The target is a bacterial VOC domain-containing protein: MTNRKYEYVASCNGHFEIALRVENFQEVDKTYQKLIDFGATSILEPTTEPWGQRTCYISDPEGNLVEIGSFNKD

The starting binder is a nanobody, numbered sequentially along its chain: QVQLVESGGALVQPGGSLRLSCAASGFKFILGIVRWYRQAPGKEREWVAGMTSVSGRISYEDSVKGRFTISRDDARNTVYLQMNSLKPEDTAVYYCNVPLRTQYWGQGTQVTVSS

Predicted starting complex, target first:
């Protein structure tokens, strides 16, 4: 079975794109892991960016894109 | 395979403007984060600007705020850095960067601001 990770991206224009703002960095990581455990595909593992935001990106089995982020370290 | 190609670097006089481009293949900029970095001779590579895809957050390093503008053309799968009011200290090789499972970098484009 072909992995539906990153290459499915080309057809995402017709799908929902969702940005979730969570309470803190720990919640970014927890939410990421929960979604992976429920079958989401990782696009970008949680990463703290040079501008101070912790972010990750996942795609659900239908190819919908979810951005999860927080600016609150605590 | 992800490939990033920067272009648009040139020699310009102080106060001038340039627009840099970063064209991508194997990755769609609408799916993630893109960053611009620069490296001046004898210095470490430094972050300049960044853009998230879904929330559309744009951030700049303090010394370029108000002078540089990052933007994205999804139809051409290309990211731009518009640089206005250029100063000699902006002289550097400029790189675009996509932080996926591994870091992807272009080969860079040289910007020189000099009389």
């Amino acid at each position: 079975m072909t992995n539906r990770k990153y290459e499915y991206v080309a057809s995402c224009n017709g799908h929902f794109e969702i940005a979730l703002r969570v309470e803190n960095f720990q919640e970014v990581d927890k939410t990421y892991q929960k979604l992976i455990d429920f079958g989401a595909t990782s696009i970008l593992e949680p990463t703290t960016e040079p501008w101070g935001q912790r972010t990750c990106y996942i795609s659900d089995p239908e190819g919908n894109l979810v951005e999860i982020g927080s600016f609150n370290k605590d | 395979q992800v490939q990033l190609v920067e272009s648009g670097g040139a020699l310009v006089q102080p106060g001038g403007s340039l627009r840099l481009s970063c064209a991508a293949s194997g990755f769609k900029f609408i799916l993630g984060i893109v960053r611009w970095y620069r490296q001046a001779p004898g210095k470490e590579r430094e972050w300049v600007a960044g853009m998230t895809s879904v929330s559309g957050r744009i951030s700049y390093e303090d010394s370029v705020k108000g002078r540089f503008t990052i933007s994205r053309d999804d139809a051409r799968n290309t990211v731009y850095l518009q640089m206005n009011s250029l100063k000699p200290e902006d002289t550097a090789v400029y790189y675009c960067n996509v932080p996926l499972r591994t870091q992807y970098w272009g080969q860079g484009t040289q910007v020189t601001v000099s009389s």

Nothing here is measured experimentally; the structures and binding effects are all computed predictions.

I33->P, in the binder's CDR1, is predicted to favor binding to the target. The isoleucine lies against target L44, E49, W51 and Y57. Proline keeps only L44 and Y57, while nearby binder R35 gains a contact with target W51. The benefit may come from a stiffer loop or a better seat for that arginine, since proline itself touches less of the target. This variant becomes the template, the design on which further mutations are made.

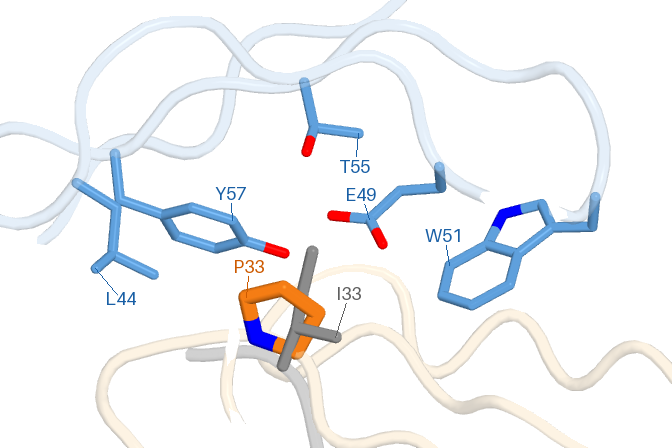
Close-up of I33->P, with the old side chain in gray, the new one in orange, and target L44, E49, W51, T55 and Y57 in blue. Throughout, dashed lines are the polar contacts of just the one model drawn; a bond that most other predictions lack is treated as absent in the text.

By the model's reckoning, the R35->K variant is a weaker binder than the template. This CDR1 arginine forms a salt bridge with target E49 and rests against P50 and W51. Lysine does the same, and binder T52 even picks up target W51, so the contacts alone don't explain the loss. Perhaps the flat guanidinium suits a carboxylate beside an indole ring better than a compact ammonium does. R35 stays.

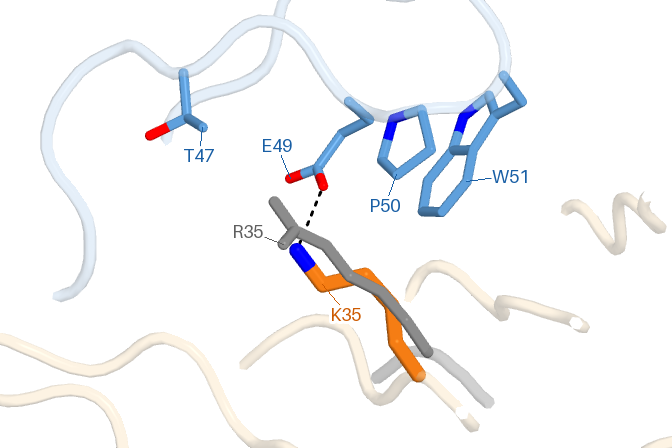
R35->K beside target T47, E49, P50 and W51.

For V54->A, in CDR2, predicted binding is much lower. The valine nestles among target Y8, E17, I18, A19, L65 and E67, with a backbone hydrogen bond to E67. Alanine keeps that bond but reaches only E17 and E67. Removing the methyl branches probably leaves a hydrophobic patch on the target's strands poorly covered, and the template keeps its valine.

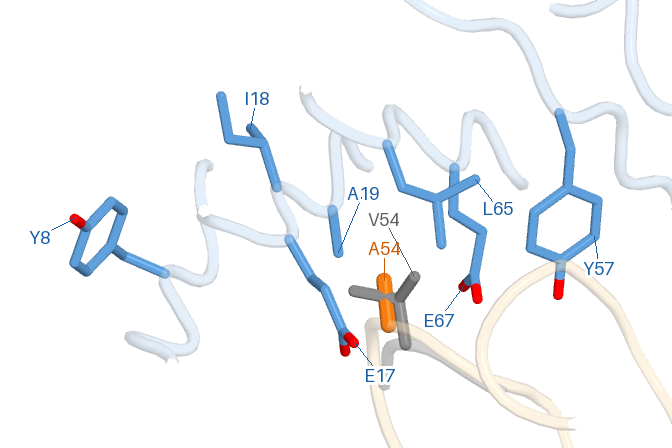
V54->A among target Y8, E17, I18, A19, L65 and E67.

If V54->M goes ahead, the template is expected to remain the better binder. Methionine preserves the backbone bond to target E67 and touches Y57, L65, V66 and E67, but leaves Y8, E17, I18 and A19. Binder L31 gains target L65, and binder S53 adds a backbone bond to target E67, without making up the difference. The site seems to need valine's short, branched shape as well as its hydrophobicity.

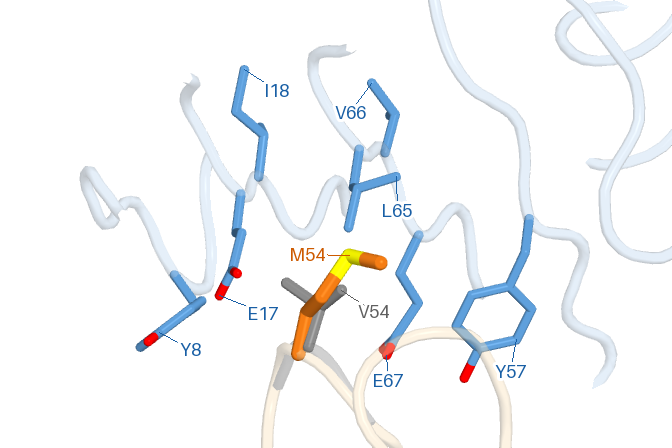
V54->M among target Y8, E17, I18, Y57, L65, V66 and E67.

When S53->L is modeled, the complex is destabilized. This CDR2 serine makes a backbone hydrogen bond to target Y57. Leucine retains it and leans on target Y57 and L65, while target W51 gains binder T52 and loses binder R35. The added bulk may shift the binder enough to cost more than the new contacts return, and the mutation is dropped.

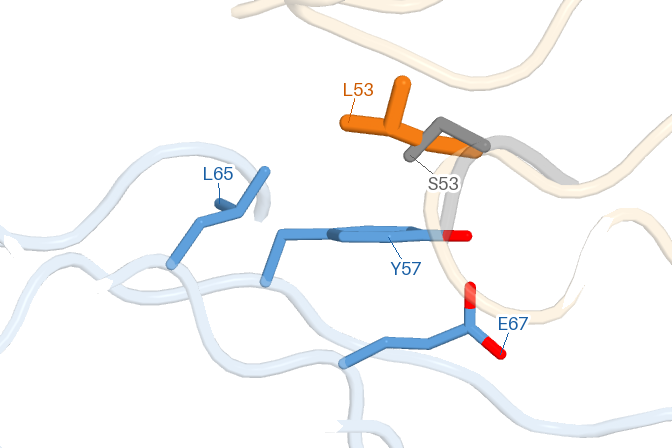
S53->L next to target Y57, L65 and E67.

The interaction made by the S53->D variant is predicted to lose a great deal of strength against the template. Where serine has its backbone bond to target Y57, the aspartate variant cannot be placed reliably, so there are no new contacts to interpret. Repulsion is a plausible cause, because this stretch of CDR2 faces target E17 and E67. Serine is retained.

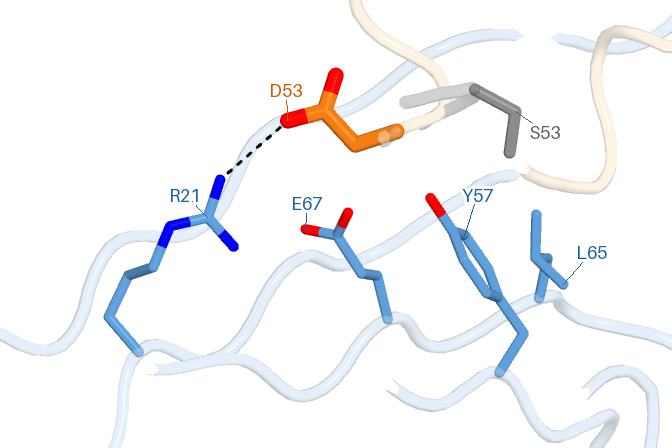
S53->D with target R21, Y57, L65 and E67.

R35->L, within the binding surface of CDR1, is computed to disfavor binding. Leucine still lies against target P50 and W51, but it cannot form the salt bridge to E49. Nonpolar contact alone apparently does not replace what arginine provides, so the template is unchanged.

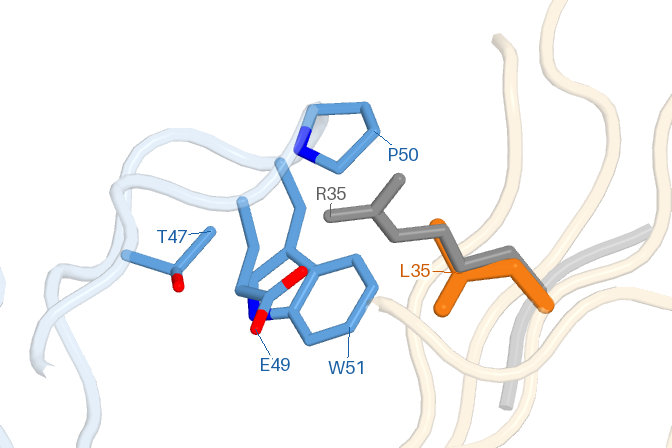
R35->L beside target T47, E49, P50 and W51.

In the model, the S55->T variant is about as good a binder as the template. At this CDR2 position, both residues hydrogen-bond to target E67 through backbone and side chain. Threonine adds some packing against E67, and binder P33 and T52 reach target W51, while binder V54 loses target I18. The shared hydroxyl is probably what matters. With no clear gain, S55 stays.

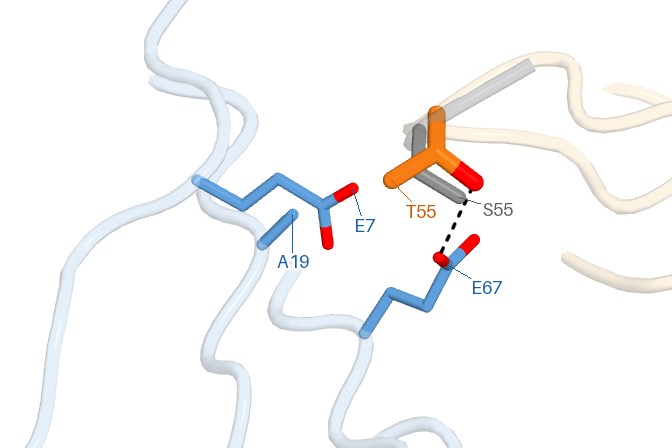
S55->T near target E7, A19 and E67.

For R57->Y, in the binder's CDR2, computed binding is higher. The arginine touches only target F71, whereas tyrosine contacts both W51 and F71, and an aromatic ring is a natural partner for these two aromatic loop residues. The rest of the interface adjusts too: binder F27 and P99 meet target L44, and binder P33 trades L44 for target W51. The mutation is carried forward, so the template now holds I33->P/R57->Y.

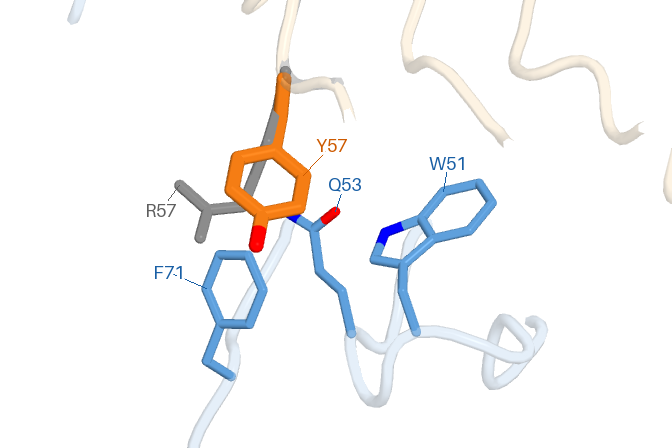
R57->Y alongside target W51, Q53 and F71.

If Y57->F is made in the binder, the new template is expected to be roughly matched. Phenylalanine meets target W51 and F71 just as tyrosine does. Since only the hydroxyl is removed, this suggests that the ring accounts for the advantage over arginine. The template keeps tyrosine.

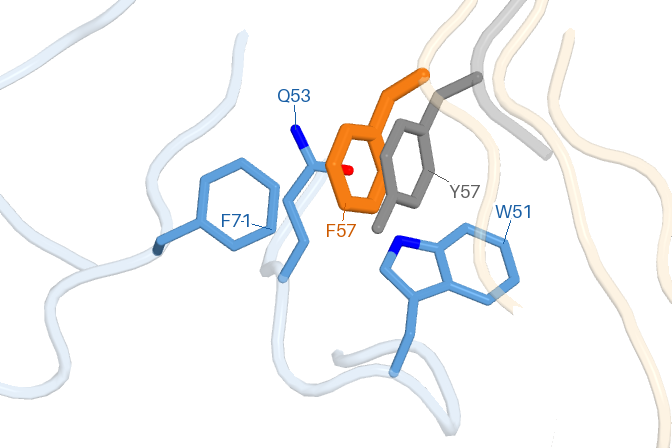
Binder Y57->F alongside target W51, Q53 and F71.

Modeling P33->F gives a less stable complex. In the current template, the proline sits against target E49, W51 and Y57. Phenylalanine keeps target Y57 but exchanges the others for I43 and L44. Binder F29 and S53 gain contacts, yet binder L31 loses target I43, and binder F27 and P99 lose target L44. The large ring appears to displace neighbors that already cover this patch, and it is not adopted.

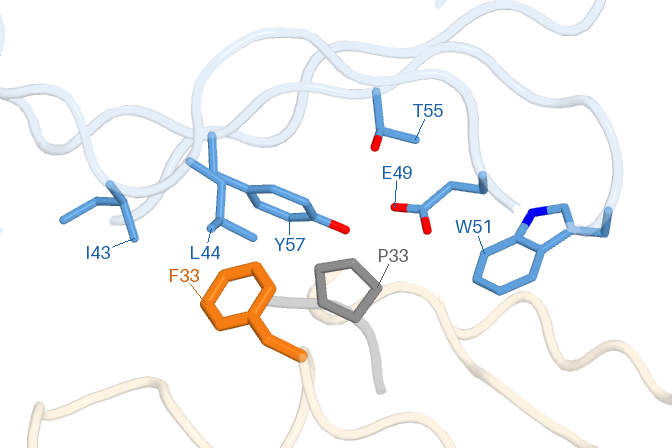
P33->F among target I43, L44, E49, W51, T55 and Y57.

With R35->K, now made on the template carrying binder Y57, the predicted interaction loses strength. Lysine again keeps the salt bridge to target E49 and the contacts with P50 and W51. Among other shifts, binder P33 moves from target E49 and W51 to L44, which binder F27 gives up. Lysine falls short in both backgrounds, so positive charge alone seems insufficient, and arginine remains.

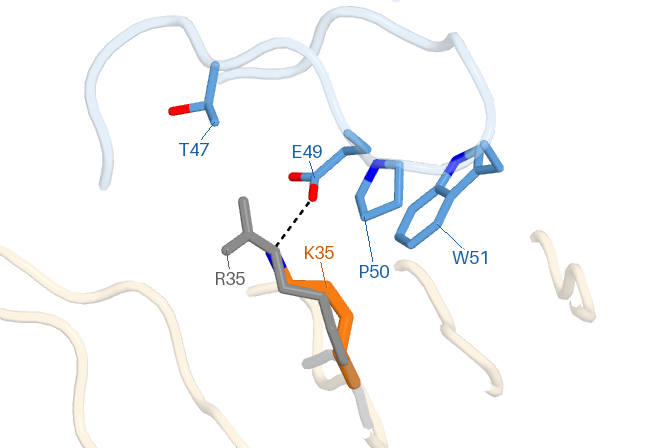
R35->K with target T47, E49, P50 and W51.

P33->I, which restores the starting residue in CDR1, is predicted to disfavor binding. Isoleucine touches target L44 and T55 in addition to proline's partners, target E49, W51 and Y57. However, binder L31, R35 and P99 lose their contacts with target I43, W51 and L44, respectively. As with phenylalanine, a larger residue seems to gain contact at its neighbors' expense. Proline is kept.

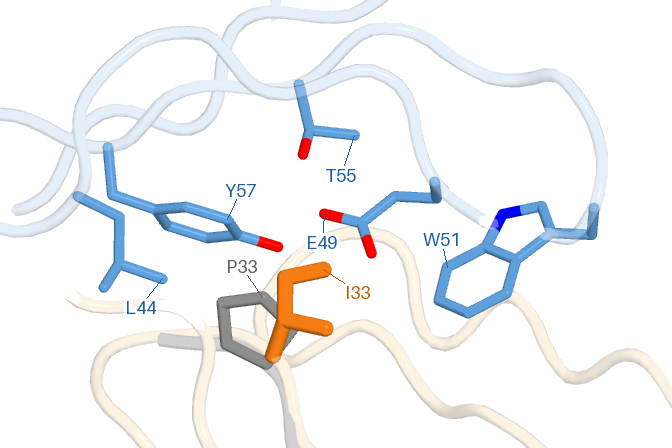
P33->I among target L44, E49, W51, T55 and Y57.

By the model's reckoning, S53->D on the current template gives a weaker binder. Serine here only grazes target Y57 and E67. Aspartate lies against target Y57 and makes a backbone hydrogen bond to it, but its carboxylate comes close to that of target E17. Binder F27, L31 and R35 also lose contacts. This supports the repulsion suspected earlier, though the loss with leucine suggests that size matters too. S53 stays.

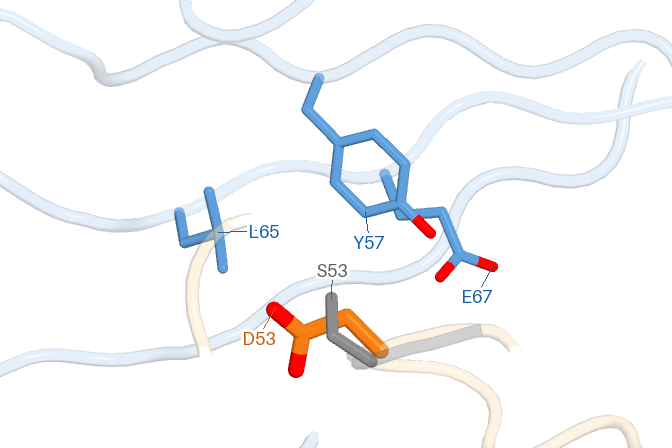
S53->D next to target Y57, L65 and E67.

For T52->N, in CDR2, modeled binding is lower. Threonine merely brushes target W51, Q53, Y57 and E67, whereas asparagine hydrogen-bonds to target Q53 and Y57 and rests against E67. Meanwhile binder P33 shifts from target W51 to L44, and binder F27 and P99 lose L44. The new bonds may not repay the cost of desolvating an amide and disturbing that packing, and threonine is retained.

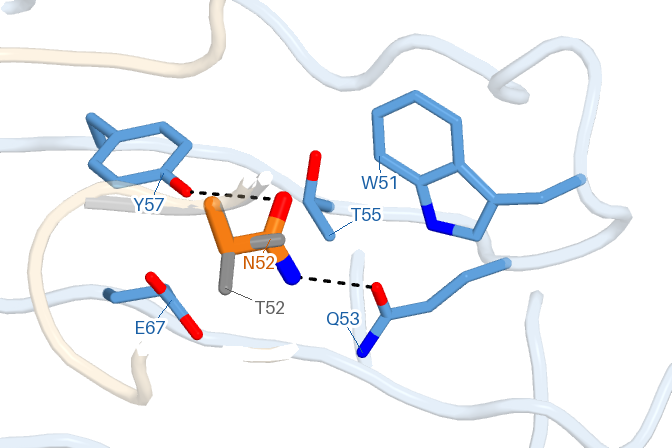
T52->N among target W51, Q53, T55, Y57 and E67.

If G50->M goes ahead, the template is predicted to be the better binder by far. This glycine, at the start of CDR2, makes only glancing contact with target W51. The methionine variant yields no trustworthy bound structure, so any explanation is tentative. A long side chain may take up room that the target's tryptophan needs. Glycine stays.

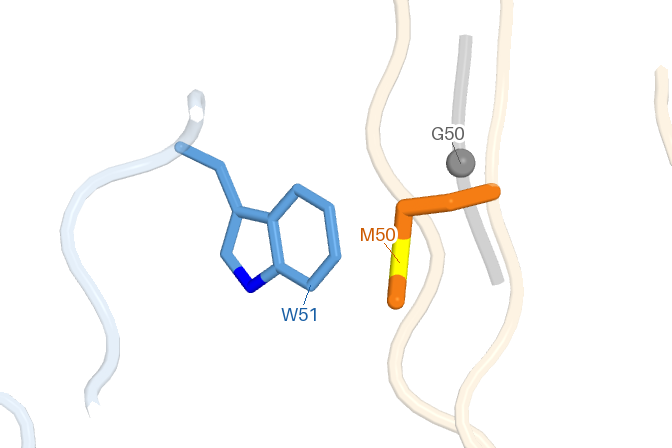
G50->M near target W51.

When V34->W is modeled in CDR1, the complex is destabilized. Valine scarcely reaches target W51, and tryptophan finds no consistent contact with the target, so the effect is probably indirect, through the shape of the loop. Binder P33 swaps target E49 for L44, binder F27 loses target L44, and binder P99 loses target T47. A backbone bond from binder S53 to target Y57 does not compensate, and the mutation is set aside.

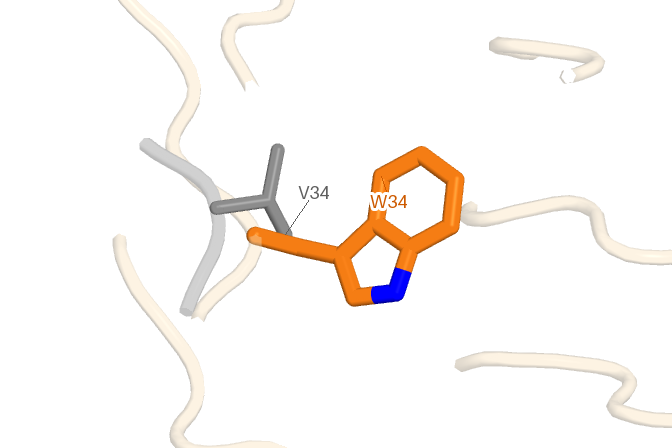
V34->W, with no target residue close enough to be drawn.

The interaction made by the R35->N variant is computed to be weaker than the template's. Asparagine, short and neutral, keeps only target P50, giving up both the E49 salt bridge and the W51 contact. Binder P33 also leaves target W51, and binder F27 and P99 leave target L44. Taken with lysine and leucine, this suggests that the site uses arginine's charge, reach and flat head together.

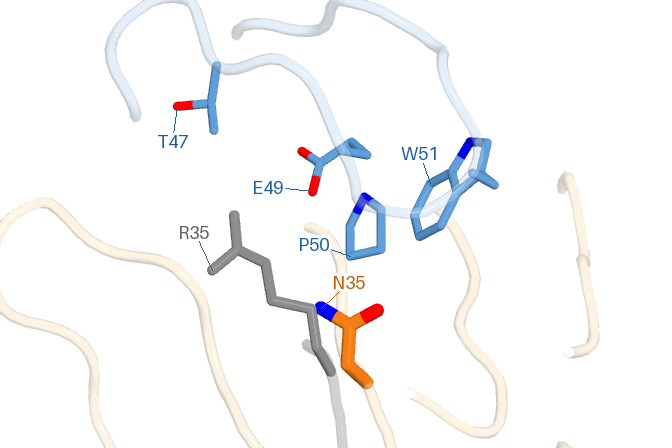
R35->N beside target T47, E49, P50 and W51.

The best design overall carries I33->P/R57->Y. It is predicted to bind far better than the starting nanobody, and its interface is modeled with confidence.

Its sequence is: QVQLVESGGALVQPGGSLRLSCAASGFKFILGPVRWYRQAPGKEREWVAGMTSVSGYISYEDSVKGRFTISRDDARNTVYLQMNSLKPEDTAVYYCNVPLRTQYWGQGTQVTVSS

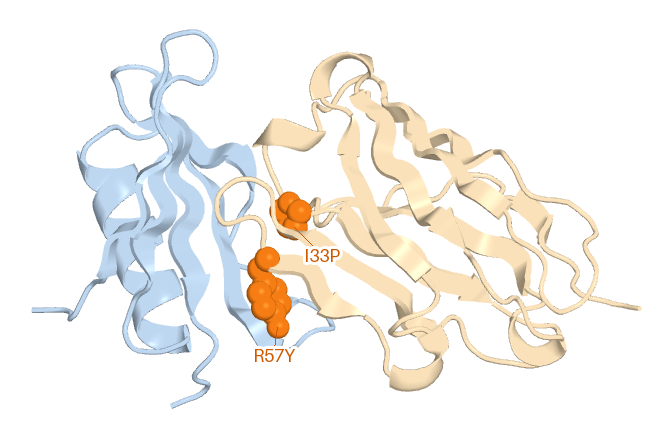
The whole final complex, with the target in pale blue, the binder in pale orange, and the side chains from I33->P/R57->Y as orange spheres.

The predictions favor a binder that surrounds target W51 and its neighbors. Binder R35 pairs with target E49 and, together with framework W47 of the binder, lies against target P50 and W51; lysine, leucine and asparagine all do worse than this arginine. Binder position 57 is best aromatic, with tyrosine or phenylalanine spanning target W51 and F71, and binder S59 also touches W51. At binder position 33, compact proline is preferred to isoleucine or phenylalanine.

On the target's strands, the predictions favor a short, branched hydrophobe at binder position 54, where valine meets target E17, I18, A19, L65 and E67. At binder position 55, either serine or threonine supplies a hydroxyl for target E67. Binder F27, L31, P99 and L100 cover target I43, L44 and T47 between them, and binder R101 forms a salt bridge with target E45, though none of these binder positions is tested by mutation.

The changes to avoid are negative charge at binder position 53, near target E17, extra bulk at binder positions 34, 50 and 53, and asparagine at binder position 52. More contact at the mutated residue often comes with weaker predicted binding when its neighbors lose theirs, so the predictions favor side chains that fit their own site and leave the surrounding packing in place.